# Reshaping an antibody interface with ribosomal protein uL29

This site on large ribosomal subunit protein uL29 is mostly helical and crowded with charges of both signs, with a few hydrophobic side chains among them. A binder must repay the cost of stripping water from those charges, yet a group placed to attract one may repel its neighbour.

Target sequence: MKITKELRDLSQDELQNRLQEFKKELLKLNVQASTGAQTSNPGKLKQTKKNIARILTLRKEKEEKV

Starting antibody Fv: VH: EVQLVESGGGLVQPGGSLRLSCAASGFSLSSGAMHWVRQAPGKGLEWVASIRARSGSTSYADSVKGRFTISADTSKNTAYLQMNSLRAEDTAVYYCAREDSKMPSRALDYWGQGTLVTVSS VL: DIQMTQSPSSLSASVGDRVTITCRASQSDIFNVAWYQQKPGKAPKLLIYSTDDLLSGVPSRFSGSRSGTDFTLTISSLQPEDFATYYCQQIGLLNLYPPTFGQGTKVEIK

Folding the sequences together gives this model.
Amino acid sequence: MKITKELRDLSQDELQNRLQEFKKELLKLNVQASTGAQTSNPGKLKQTKKNIARILTLRKEKEEKV
Amino acid sequence: EVQLVESGGGLVQPGGSLRLSCAASGFSLSSGAMHWVRQAPGKGLEWVASIRARSGSTSYADSVKGRFTISADTSKNTAYLQMNSLRAEDTAVYYCAREDSKMPSRALDYWGQGTLVTVSS
Amino acid sequence: DIQMTQSPSSLSASVGDRVTITCRASQSDIFNVAWYQQKPGKAPKLLIYSTDDLLSGVPSRFSGSRSGTDFTLTISSLQPEDFATYYCQQIGLLNLYPPTFGQGTKVEIK
């Protein structure tokens, strides 16, 4: 809820940069999960996927406005 | 080239007020965010507040919430920190610093020189 | 809130030494930090963003890495201009946590 409002405040350039950084975090999280690391945080993995989806939705909404 | 120049520091009694200014040049305040970070004498860095001038979104450290107000005037390309109800523990050098919208992270890539605020009777 | 605990708080080293500074996050969901250098009487200067990405113009002797909740700044061969205090900072991609700095590591001449 607060995260979606915060993302709407960002410019397209900022959204693109956040997207790339979240994708990097997701890759690191997936490596942690596949190696069985005990410090992995499954809540963070889910939240990172959610944030990527939110950004993609917001970018599409900004591109398709009429 | 990017420059940030703080001003408005000085000596003030407890309970007093000061307004700090951060004049920016070489970039628009409308992109990214501006931050205030303070450093007490001989101590480490403490984040204070931030503003995204485009949206007006603000954020504050718990230690200053309710007493400090960050603002921006995009027509003057200047950010401000209004500090009310000042306490001795607010004594510090206050830096403004830029979060560039084109950086892949929210790291603070340019800092001003700082302005000293001393809260003492 | 996220605590960033730096170690050591100070160290003495000679020119040419390899220096390592560690910053430990209080939670496992911190994946990125920034590193800053501060010389006496000067403002902090960004060295590394996103854990291991050097800012343009920063010498290649500086590097960053992460292992679990530990983030490390390494200076491979200390130079006279590197005697300074170093800070880590977590500042997430979103405002989930207040940005926080480590307490600093002072690198002094031996």

All structures, and all verdicts on whether binding rose, fell or held, were computed rather than measured. H: and L: mark the antibody's heavy and light chains, each numbered sequentially, and unprefixed residues belong to the target. Each variant was built on and compared with the running best, initially the starting design.

## Tyrosine in place of H:Arg54, glutamine in place of H:Lys102

Tyrosine in place of H:Arg54 (CDR-H2) and glutamine in place of H:Lys102 (CDR-H3) left predicted binding about the same, and were not kept. The arginine had grazed Asp9, whereas tyrosine lay against Asp9, Leu10 and Ser11 and hydrogen-bonded to Lys62. Backbone hydrogen bonds to Asn17 and Glu6 disappeared, however, possibly cancelling the benefit.

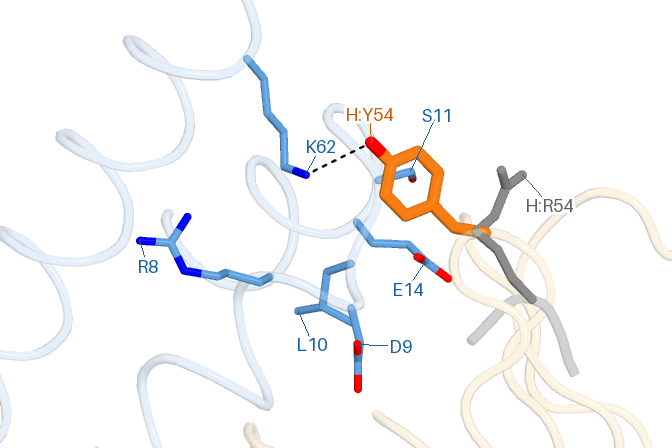
Tyrosine in place of H:Arg54 near Asp9, Leu10, Ser11 and Lys62, with the old side chain gray, the new one orange and target residues blue. Here and below, any dashes link polar atoms that lie close in one sampled model; some don't hold up in repeat predictions, and the text doesn't count them.

## Tyrosine in place of H:Arg106, glycine in place of L:Asp29

Predicted binding was weaker with tyrosine in place of H:Arg106 (CDR-H3) and glycine in place of L:Asp29 (CDR-L1). The original residues had rested against Arg18 and Lys44, respectively. The variant could not be placed reliably, and neither mutation could be singled out.

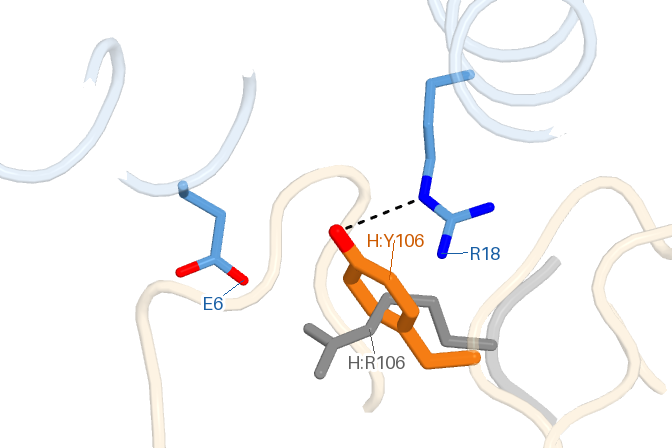
Tyrosine in place of H:Arg106, with Glu6 and Arg18.

## Serine in place of H:Pro104, phenylalanine in place of L:Leu94

Serine in place of H:Pro104 (CDR-H3) with phenylalanine in place of L:Leu94 (CDR-L3) gave a predicted loss. Proline had brushed Asn17 and Glu21, while leucine nestled among Ile3, Glu6, Leu7 and Phe22. A looser loop or an oversized ring might be responsible, but no dependable structure emerged.

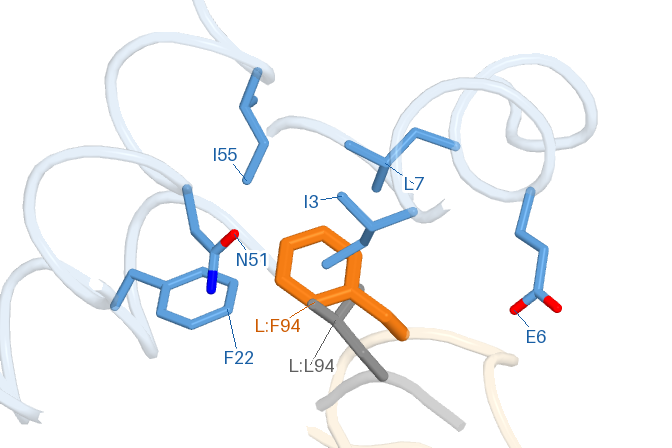
Phenylalanine in place of L:Leu94, with Ile3, Glu6, Leu7 and Phe22.

## Asparagine in place of H:Arg106

Asparagine in place of H:Arg106 weakened predicted binding and left the pose uncertain. Removing a positive charge beside Arg18 might have seemed helpful, but the long arginine had also packed against that residue, which a short amide may be unable to do.

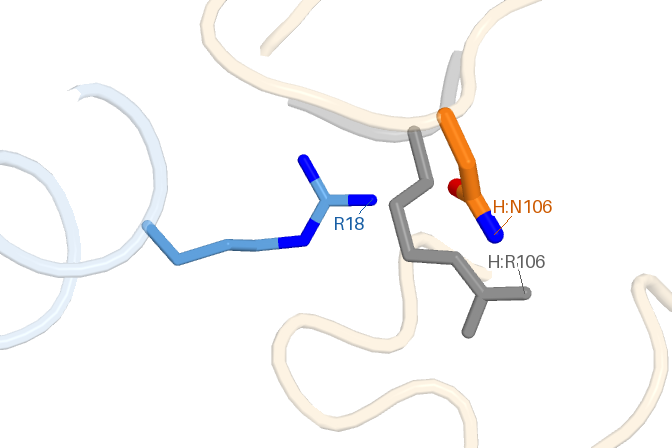
Asparagine in place of H:Arg106, with Arg18.

## Tyrosine in place of H:Gly32

A predicted loss followed from tyrosine in place of H:Gly32 (CDR-H1). Glycine's backbone had hydrogen-bonded to Glu14, and a bulky ring may have obstructed that close approach, though the variant's pose was too doubtful to tell.

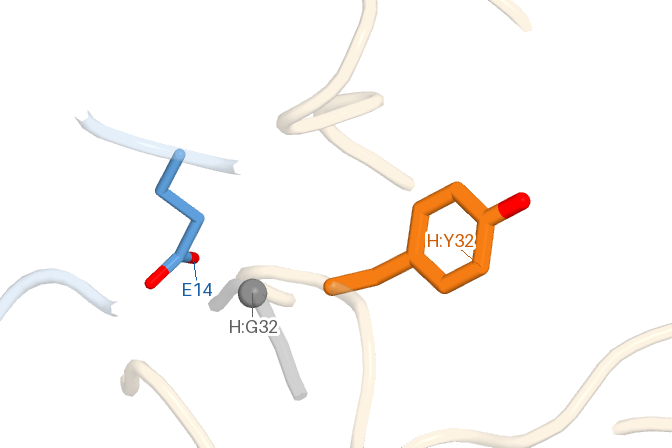
Tyrosine in place of H:Gly32, with Glu14.

## Isoleucine in place of H:Arg52

With isoleucine in place of H:Arg52 (CDR-H2), predicted binding fell. Although close to Arg18, the arginine had packed against Leu10 and formed a salt bridge with Glu14. No trustworthy pose remained, perhaps because isoleucine offers an acidic neighbour no polar partner.

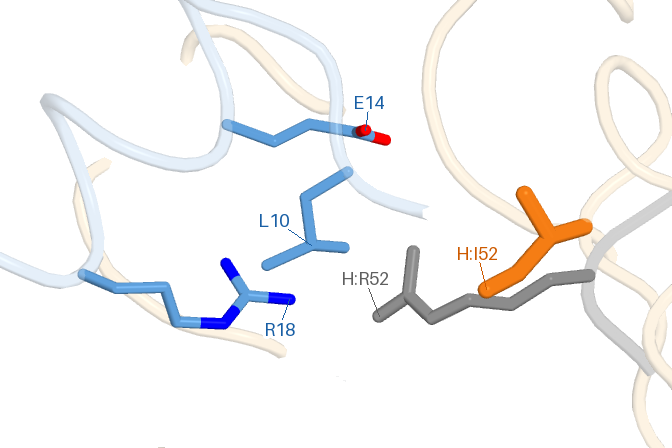
Isoleucine in place of H:Arg52, with Leu10, Glu14 and Arg18.

## Serine in place of L:Leu94

Serine in place of L:Leu94 produced a predicted loss and no well-defined complex. In the starting pose, leucine covered Ile3, Leu7 and Phe22, a hydrophobic patch that a small hydroxyl side chain would probably leave exposed.

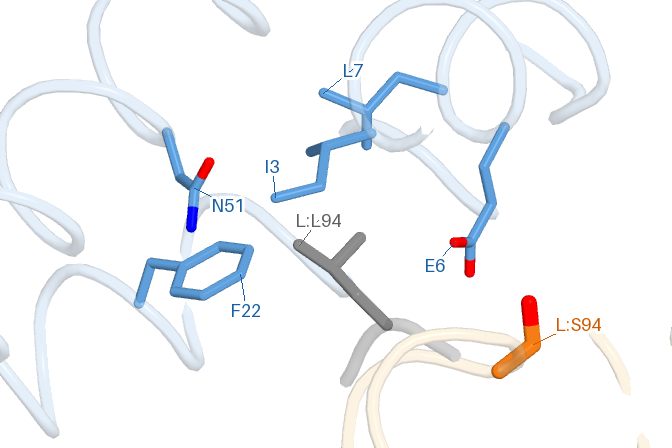
Serine in place of L:Leu94, laid onto the earlier pose near Ile3, Leu7 and Phe22.

## Aspartate in place of L:Gly92, leucine in place of L:Asn95

Two CDR-L3 mutations, aspartate in place of L:Gly92 and leucine in place of L:Asn95, brought a large predicted gain and became the running best. Glycine had made no steady contact, whereas aspartate formed a salt bridge with Lys44. Leucine gave up asparagine's packing and backbone hydrogen bond with Glu6.

The pose shifted too: H:Arg52 exchanged Glu14 for Glu6 as its salt-bridge partner, and H:Gly32 released Glu14. The Lys44 pairing may have anchored this arrangement, but neither mutation was tested alone.

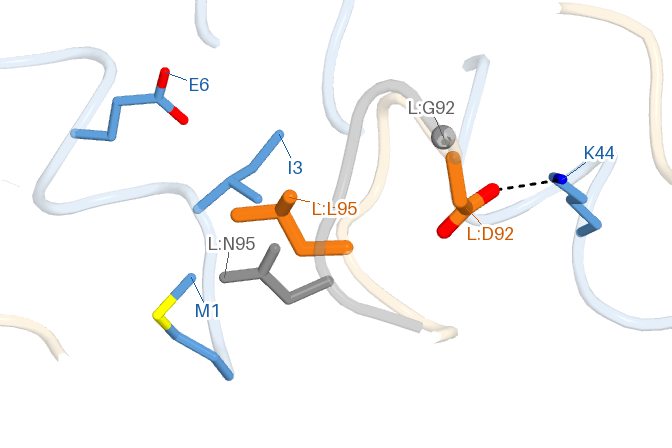
Aspartate in place of L:Gly92 and leucine in place of L:Asn95, with Glu6 and Lys44 and the old binder laid onto the new pose.

## Glutamate in place of L:Asp29, glycine in place of L:Ser50

Predicted binding was far weaker with glutamate in place of L:Asp29 and glycine in place of L:Ser50 (CDR-L2). Aspartate had held Lys44 through packing, a salt bridge and a backbone hydrogen bond, while glutamate found no steady partner. Glycine lost serine's hydrogen bond to Glu21, and the binder shifted.

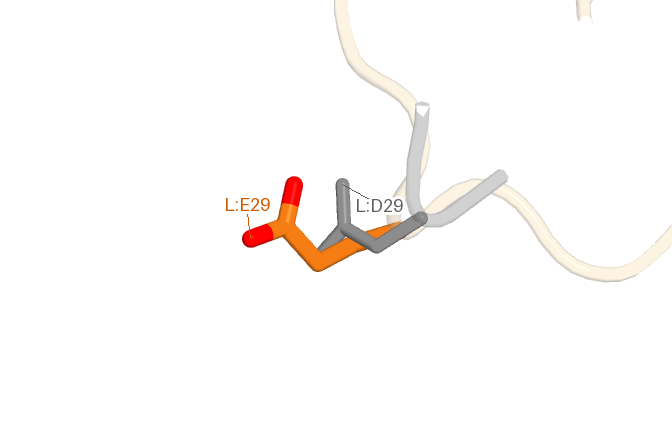
Glutamate in place of L:Asp29, with the old binder laid onto the new pose and no target residue close enough to draw.

## Glutamine in place of L:Asn32, histidine in place of L:Asp53

Glutamine in place of L:Asn32 (CDR-L1) and histidine in place of L:Asp53 (CDR-L2) caused a large predicted loss. Locally, both looked attractive. Glutamine hydrogen-bonded to Glu21 where asparagine had only skimmed Glu25, and histidine traded a like-charge approach to Glu21 for a hydrogen bond to Lys24. However, the pose moved and H:Arg52 returned to Glu14, suggesting that the new bonds came with a poorer overall fit.

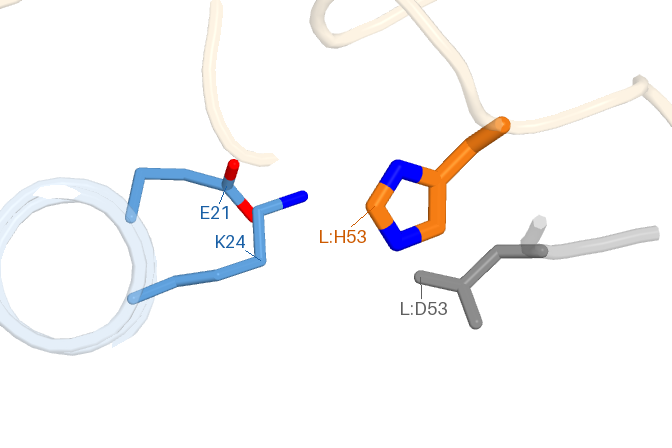
Histidine in place of L:Asp53, with Glu21 and Lys24.

## Glutamate in place of L:Asp29

On its own, glutamate in place of L:Asp29 also made predicted binding far weaker. The position again lost its hold on Lys44, and the pose shifted. Since the charge was unchanged, the extra methylene probably spoiled a geometry suited to aspartate.

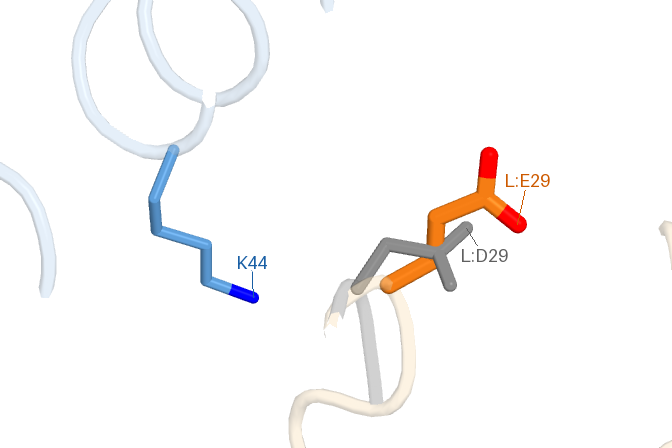
Glutamate in place of L:Asp29, with Lys44 and the old binder laid onto the new pose.

## Glutamine in place of L:Ser28

Glutamine in place of L:Ser28 (CDR-L1) made little predicted difference and was set aside. Serine's side-chain hydrogen bonds to Ser40 vanished, but backbone bonds to Gln32 and Ser40 survived, suggesting that the main chain mattered more here.

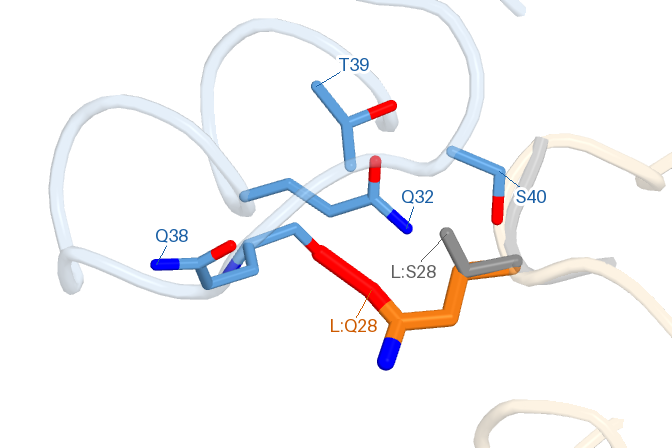
Glutamine in place of L:Ser28, with Gln32 and Ser40.

## Histidine in place of H:Arg52

Predicted binding held steady with histidine in place of H:Arg52, so arginine stayed. Histidine still packed against Glu6 but shed both the salt bridge and the like-charge approach to Arg18, changes that may have balanced out. Unlike the earlier isoleucine, it was polar, though it was also tested in a different pose.

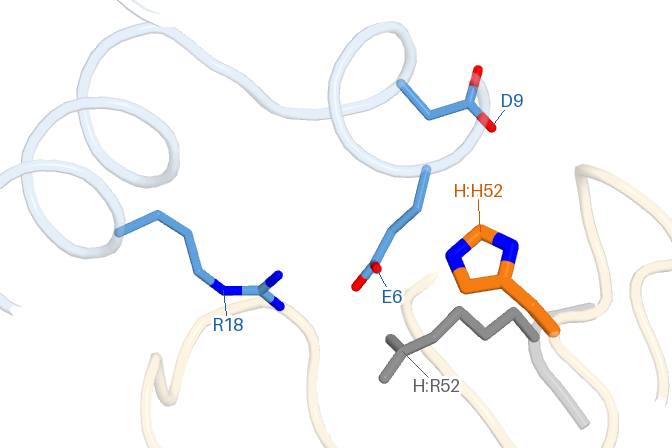
Histidine in place of H:Arg52, with Glu6, Asp9 and Arg18.

## Asparagine in place of H:Ser101

Asparagine in place of H:Ser101 (CDR-H3) strengthened predicted binding and joined the running best. Serine had hydrogen-bonded to Glu14, whereas asparagine packed against both Leu10 and Glu14. Broader contact from a still-polar side chain apparently outweighed that bond.

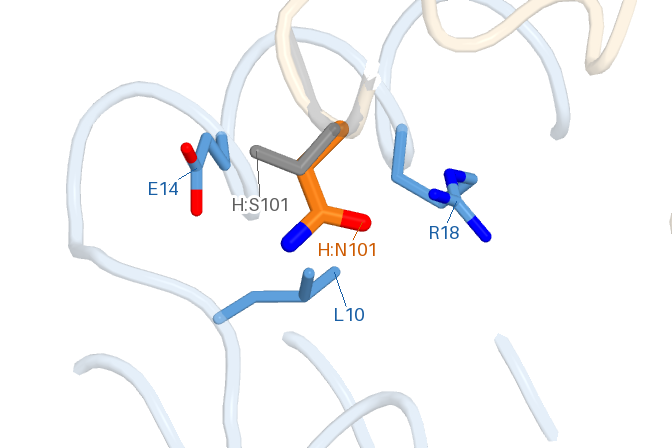
Asparagine in place of H:Ser101, with Leu10, Glu14 and Arg18.

## Asparagine in place of H:Arg106

On the new running best, asparagine in place of H:Arg106 gave a large predicted loss. Arginine now formed a salt bridge with Glu6, whereas asparagine made no steady contact and the binder shifted. In both settings, arginine's reach seemed worth its proximity to Arg18.

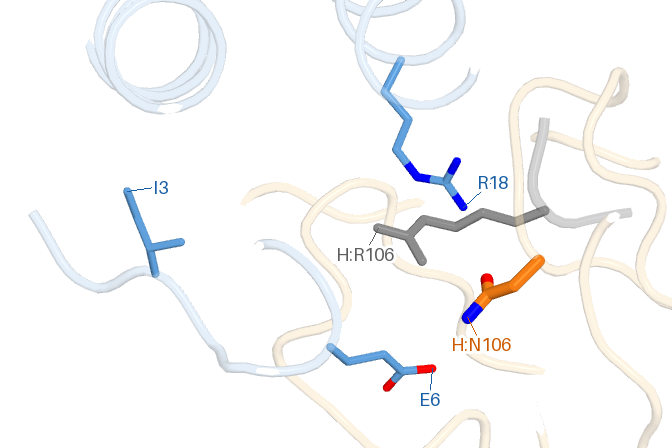
Asparagine in place of H:Arg106, with Ile3, Glu6 and Arg18.

## Serine in place of L:Leu94

This time, serine in place of L:Leu94 left predicted binding essentially unchanged, and leucine was retained. Leucine now lay against Phe22, Lys44, Gln47, Thr48 and Asn51, a more polar setting than before, where serine could hydrogen-bond to Asn51. New CDR-H2 contacts with Lys5 and Glu6 may also have offset the lost packing and the lost salt bridges of H:Arg54 and L:Asp29.

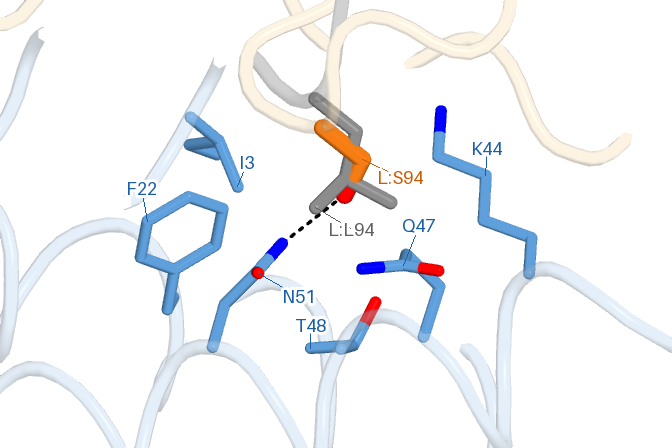
Serine in place of L:Leu94, with Phe22, Lys44, Gln47, Thr48 and Asn51.

## Isoleucine in place of L:Leu96

No clear predicted change came from isoleucine in place of L:Leu96 (CDR-L3), and it was not adopted. Both isomers packed against Lys44, and isoleucine's added contact with Gln47 evidently counted for little.

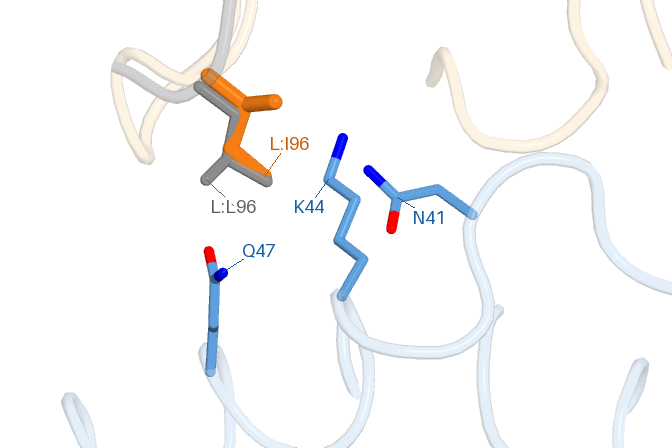
Isoleucine in place of L:Leu96, with Asn41, Lys44 and Gln47.

## Arginine in place of L:Leu95

Arginine in place of L:Leu95 led to a large predicted loss. Leucine had only grazed Lys2, Ile3 and Glu6, while arginine formed salt bridges with Glu6 and Asp9. Meanwhile, H:Arg54 lost its bridge to Asp9, H:Thr58 its backbone bond to Lys2, and H:Asn101 its packing on Leu10. The newcomer may have competed for acids already paired with heavy-chain arginines.

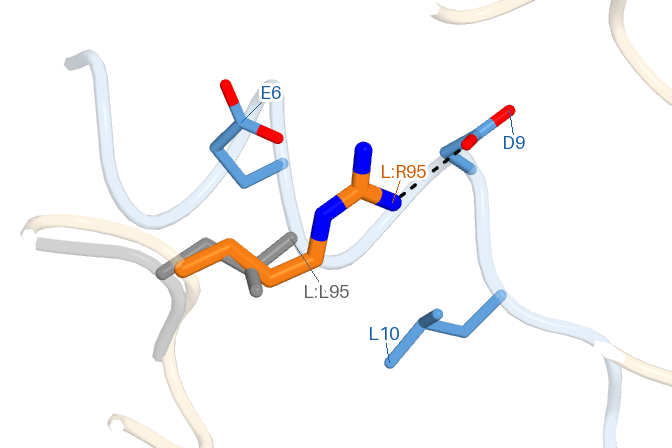
Arginine in place of L:Leu95, with Glu6, Asp9 and Leu10 and the old binder laid onto the new pose.

## The resulting design

The best design carried aspartate in place of L:Gly92, leucine in place of L:Asn95 and asparagine in place of H:Ser101. Its interface was confidently modelled, and predicted binding was far stronger than at the start.

Final sequence: VH: EVQLVESGGGLVQPGGSLRLSCAASGFSLSSGAMHWVRQAPGKGLEWVASIRARSGSTSYADSVKGRFTISADTSKNTAYLQMNSLRAEDTAVYYCAREDNKMPSRALDYWGQGTLVTVSS VL: DIQMTQSPSSLSASVGDRVTITCRASQSDIFNVAWYQQKPGKAPKLLIYSTDDLLSGVPSRFSGSRSGTDFTLTISSLQPEDFATYYCQQIDLLLLYPPTFGQGTKVEIK

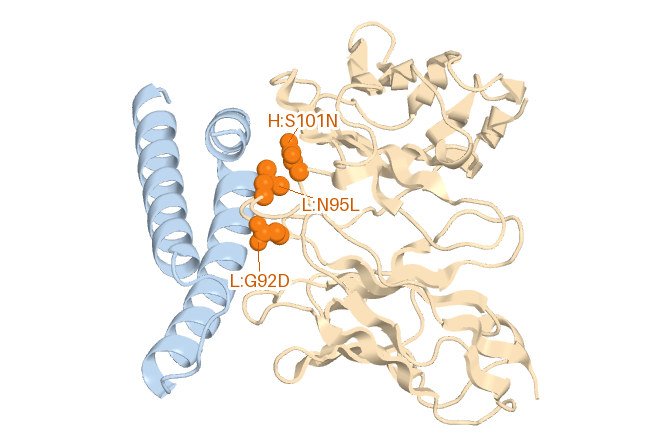
The whole final complex, with the target pale blue, the binder pale orange and side chains that differ from the start as orange spheres.

## What this target wants

The predictions favored short acidic side chains around Lys44, at L:Asp29 and L:Asp92, and long basic ones at Glu6 and Asp9, notably H:Arg106, supported by H:Arg52 and H:Arg54. Histidine was tolerated at H:52, and asparagine was preferred to serine at H:101, against Leu10 and Glu14.

Between these charged regions, L:Phe31, L:Leu93 and L:Leu94 covered the surface around Phe22, Glu25 and Leu29, although L:94 accepted serine in the final pose. The backbone at L:28 secured Gln32 and Ser40.

The predictions argued against lengthening L:Asp29, shortening H:Arg106 or adding another arginine at L:95. New hydrogen bonds and salt bridges were no guarantee of a predicted gain when the surrounding contacts gave way.